# Side-chain choices for a nanobody against a Malpighiales carbonic anhydrase

This site on a carbonic anhydrase from Malpighiales poses a mixed chemical problem. One stretch exposes aliphatic side chains and loop backbone, while a neighbouring stretch presents arginine, aspartate and glutamine. A nanobody has to cover the greasy surface without leaving buried polar groups short of partners. All structures and outcomes here are computed rather than measured, with each substitution judged from a predicted complex.

Target sequence: MLSLLIDILVHISILSESSYHLLPPSPSNMLLYIEATGRGPSKWGQLDPKWKACGDGKSQSPIDLLHQNVKVLCGQQDQLRRDYKPANATIISRGHDIMVSWKGDAGKISINGTDYNLQHSHWHVPSEHTINGKKFDLELHIVHVNSLGEAAAVVGILYKYGKPDPFLSKLFPSIKSVTKQEKSLGILDPNKIVFGSRKSYRYIGSLSTPPCTEGVIWTVVKKVRTVSREQVQLLRDVVDDGYQANARPIQALNGRAVYSCSIRDRDL

Starting nanobody: QLQLVESGGGLVQAGGSLRLSCTASGSGYYMGWFRQGPGKEREFVAYINSAGDSTYYADSVKGRFTISRDNAKNTLYLQMNSLKSEDTAVYYCAALNPRTNTFDVWGKGTRVTVSS

Numbering is sequential along each chain, not an antibody scheme. Each candidate is compared with the parent, meaning the best design so far.

## S50K and R99Y

Together these substitutions strengthen the modelled interaction, and both are carried forward. In the binder's CDR3, Arg99 lies against target Arg236, putting like charges together. Tyr99 keeps that packing and a hydrogen bond to target Gln233, drops the charge and also reaches target Gln244. Position 50 in CDR2 has no steady contact as either serine or lysine. Charge relief may contribute, but this pair cannot apportion credit.

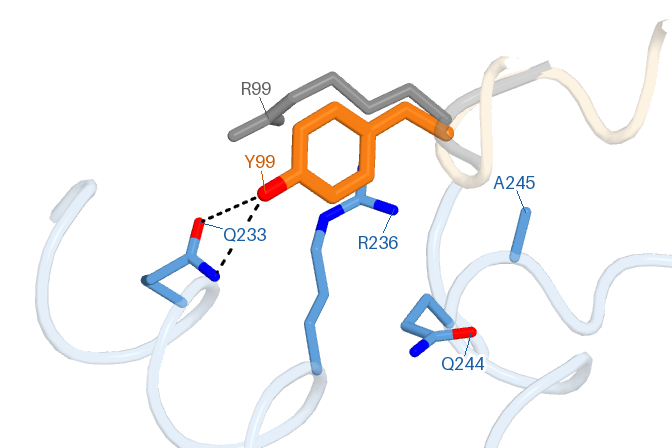
R99Y beside target Gln233, Arg236, Gln244 and Ala245, with the old side chain gray, the new one orange and target residues blue. The close-ups each come from a single predicted structure, whose polar contacts are dashed; the text counts only contacts that most of the models share.

## T102E

The predicted interaction is essentially unchanged, so the parent stays. Neither threonine nor glutamate at this CDR3 position makes lasting contact with the target, which probably explains why the added charge is tolerated.

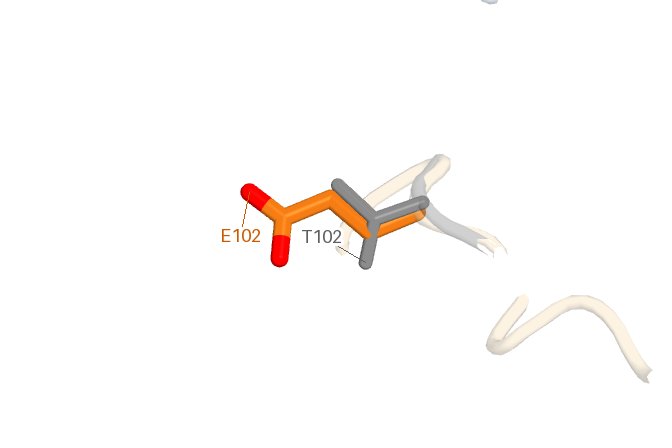
T102E, with no target residue near enough to draw.

## Y30H and Y56I

This candidate comes out level with the parent in the model and is not kept. In CDR1, His30 still rests on target Asp241 but lacks the tyrosine's hydrogen bonds to Asp241 and Gln244. At the end of CDR2, Ile56 retains contact with target Leu31 and Arg39 and adds Thr37. A loss and a gain may cancel, or both may be minor.

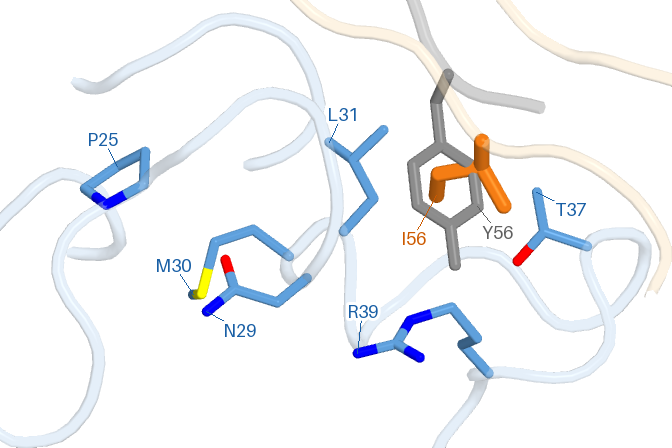
Y56I near target Leu31, Thr37 and Arg39.

## Y30H and L96D

Here the modelled interaction gets weaker, and the pair is dropped. Binder His30 again gives up the tyrosine's hydrogen bonds. In CDR3, Leu96 sits against target Ile34, whereas Asp96 only grazes it. A short, charged side chain is a poor partner for isoleucine, making L96D the likelier cause, though it is not tested alone.

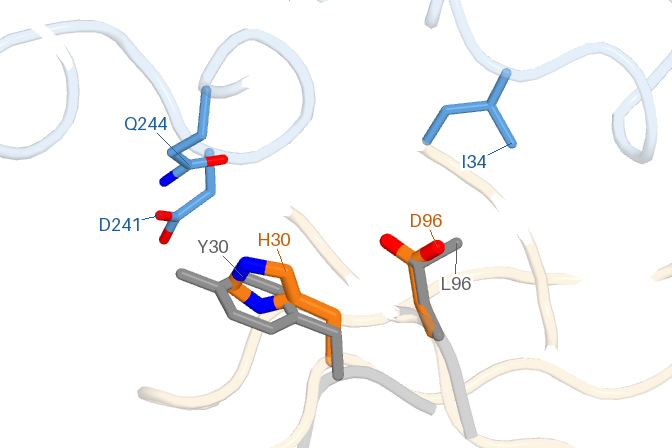
Y30H and L96D with target Ile34, Asp241 and Gln244.

## Y99W and F103I

Predicted binding becomes much weaker, so the parent stands. Binder Trp99 still lies against target Arg236 and Gln244 but loses the hydrogen bond to Gln233. Binder Ile103 touches target Ala36, as phenylalanine does. These modest contact changes do not explain so large a drop. The bulkier indole or the missing ring at 103 could each spoil the fit.

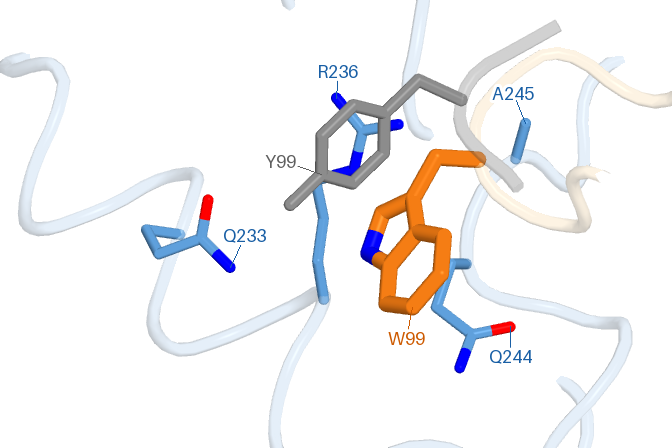
Y99W beside target Gln233, Arg236, Gln244 and Ala245.

## Y56L and P98T

The modelled interaction gets stronger, making this candidate the parent. Binder Leu56 adds target Thr37 to the Leu31 and Arg39 contacts that tyrosine makes. In CDR3, Thr98 keeps proline's packing against target Gln244 and adds hydrogen bonds to Arg236 through both backbone and side chain. Proline has neither a hydroxyl nor a backbone NH, so threonine plausibly suits this polar patch better, although either substitution could contribute.

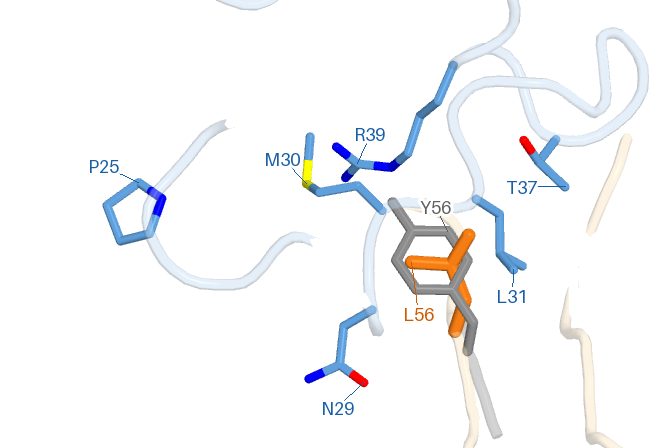
Y56L near target Leu31, Thr37 and Arg39.

## Y30I

On its own, this substitution strengthens the predicted interaction and is carried forward. Binder Ile30 stays against target Asp241 while giving up the tyrosine's hydrogen bonds. Binder Lys50 now packs against Asp241 and forms a backbone hydrogen bond to it, while binder Asn49 loses its own bond to that residue. A salt bridge from binder Asp59 to target Arg39 disappears, as does a like-charge approach by binder Lys62. The smaller side chain may let CDR2 settle more favorably, a reminder that losing hydrogen bonds need not hurt.

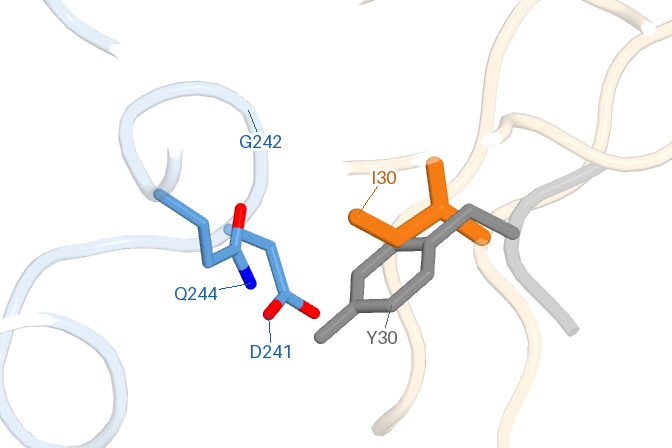
Y30I with target Asp241, Gly242 and Gln244.

## Y99R

Restoring arginine leaves the modelled interaction about the same, and Tyr99 stays. In this parent, the tyrosine's only steady contact is with target Arg236, and arginine keeps that packing despite its charge. Repulsion therefore seems to cost little here, which cautions against crediting the earlier S50K and R99Y gain to charge relief alone.

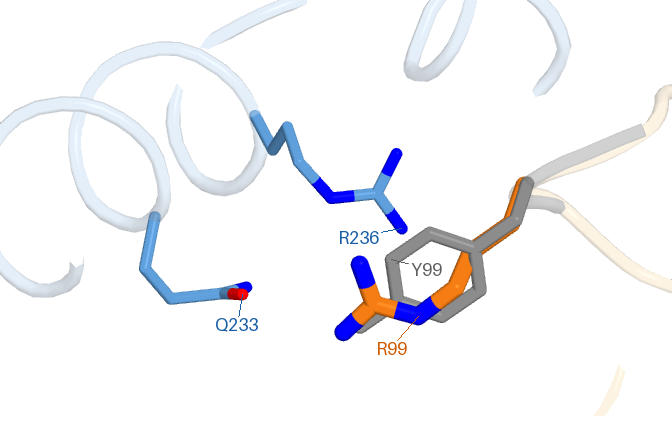
Y99R beside target Gln233 and Arg236.

## N49K and N101I

This pair greatly weakens the computed interaction and is discarded. Binder Asn101 hydrogen-bonds to the backbone of target Tyr33 and Ala245, bridging the two stretches of the site. Isoleucine cannot make those side-chain bonds and also loses contact with target Ile34. Binder Lys49 still touches target Asp241 and gains a salt bridge to Asp240, but the nanobody shifts on the target. Losing the asparagine bridge is a plausible cause, though the longer lysine may share the blame.

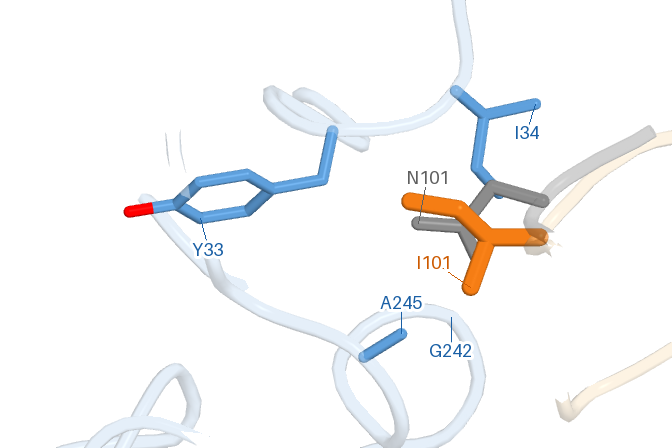
N101I among target Tyr33, Ile34, Gly242 and Ala245.

## I30H and L56Y

The result is a weaker modelled interaction, so neither substitution is kept. Binder His30 touches target Asp241 as isoleucine does, but binder Lys50 loses its packing and backbone bond there, while Asn49 regains its hydrogen bond. Binder Tyr56 loses leucine's contact with target Thr37. Either local change could be responsible.

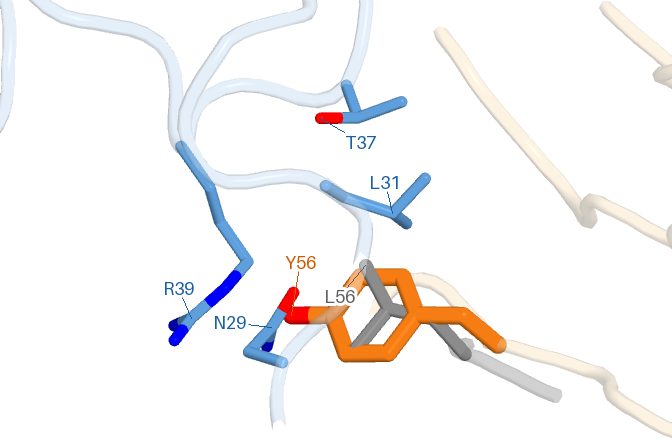
L56Y near target Asn29, Leu31, Thr37 and Arg39.

## L56Y

Alone, this substitution makes no appreciable difference to predicted binding, and Leu56 remains. Tyrosine now covers the same target residues as leucine: Leu31, Thr37 and Arg39. That points toward His30 as the liability in the previous candidate. It also hints that Thr98 supplies the earlier gain shared with Y56L, although the background differs.

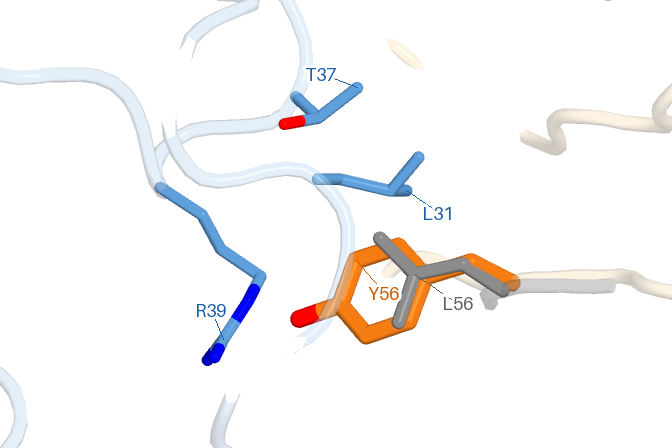
L56Y with target Leu31, Thr37 and Arg39.

## S54E

The modelled interaction holds steady, and the parent is retained. In CDR2, Ser54 only brushes target Met30, while glutamate comes near the like charge of target Asp240. The position is probably peripheral enough for water to screen the repulsion.

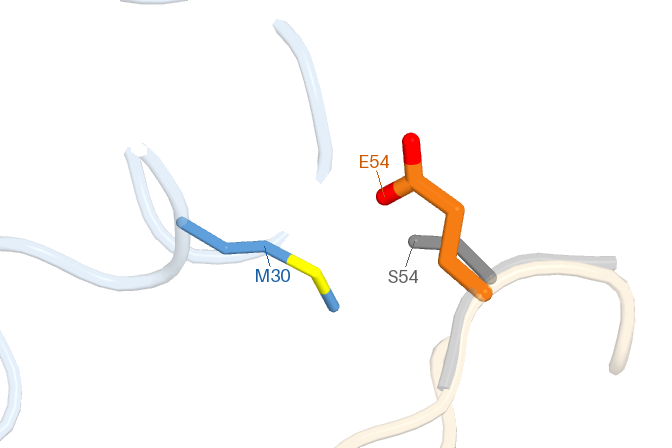
S54E near target Met30.

## N101W

With tryptophan here, the predicted interaction is far weaker, so Asn101 stays. Binder Trp101 keeps the packing against target Tyr33 and Ile34, spreads across Gly242 through Ala245 and still bonds to the Ala245 backbone. However, it loses the bond to the Tyr33 backbone. The inference is that a compact amide, able to both donate and accept hydrogen bonds, fits this spot better than a large ring that touches more surface.

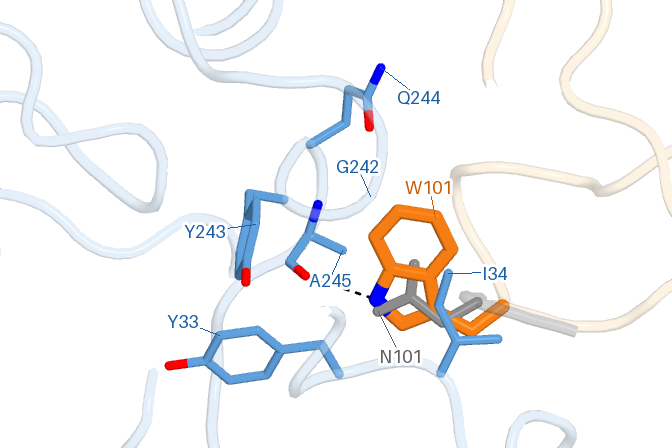
N101W among target Tyr33, Ile34 and Gly242 through Ala245.

## I30N and T98P

These substitutions weaken the modelled interaction and are not kept. Binder Asn30 makes only glancing contact with target Asp241 and Gly242, and binder Lys50 loses its backbone bond to Asp241. Binder Pro98 still meets target Gln244 but lacks threonine's hydrogen bonds to Arg236. Both changes look costly, and their shares cannot be separated.

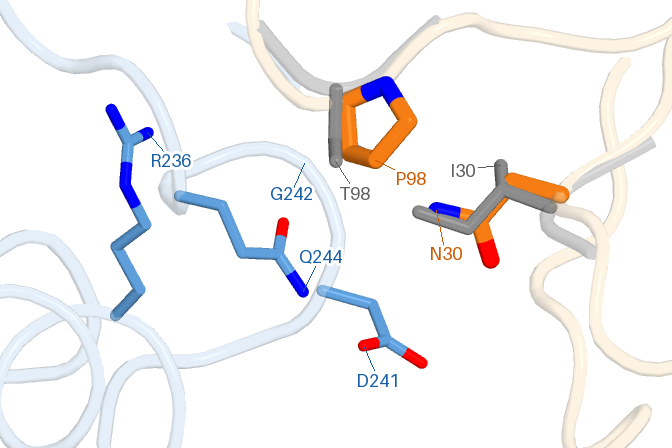
T98P and I30N with target Arg236, Asp241, Gly242 and Gln244.

## The design with Y30I, S50K, Y56L, P98T and R99Y

The best design overall is the parent established by Y30I, which carries these five substitutions. Its modelled interaction is far stronger than that of the starting nanobody, and the interface is predicted with confidence.

Final sequence: QLQLVESGGGLVQAGGSLRLSCTASGSGYIMGWFRQGPGKEREFVAYINKAGDSTLYADSVKGRFTISRDNAKNTLYLQMNSLKSEDTAVYYCAALNTYTNTFDVWGKGTRVTVSS

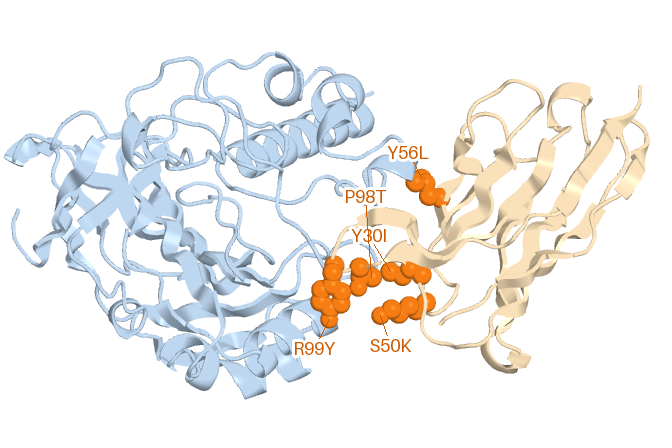
The final complex, with the target pale blue, the binder pale orange and side chains that differ from the start as orange spheres.

## What this target wants from a binder

The predictions favor compact polar residues where CDR3 has specific hydrogen bonds to make. The clearest case is binder Asn101, which links the backbone of target Tyr33 and Ala245. Binder Thr98, bonded to target Arg236, has less direct support. Beside target Asp241, the model prefers isoleucine at binder position 30 over tyrosine, and probably over histidine and asparagine, with Asn49 and Lys50 packed alongside.

The greasy stretch is covered by hydrophobic and aromatic side chains. Binder Leu96 meets target Ile34, binder Tyr47 and Leu56 meet Leu31, and binder Phe34, Phe44 and Phe103 gather around Ala36. Positions 34, 44 and 47 are never varied, so their role rests on contacts alone. There is latitude for leucine or tyrosine at 56, tyrosine or arginine at 99, and glutamate at 54 or 102.

The predictions argue most directly against tryptophan at 101. They also strongly disfavor N49K with N101I and Y99W with F103I. Aspartate at 96 and proline at 98 look worth avoiding too, though that evidence comes only from paired substitutions.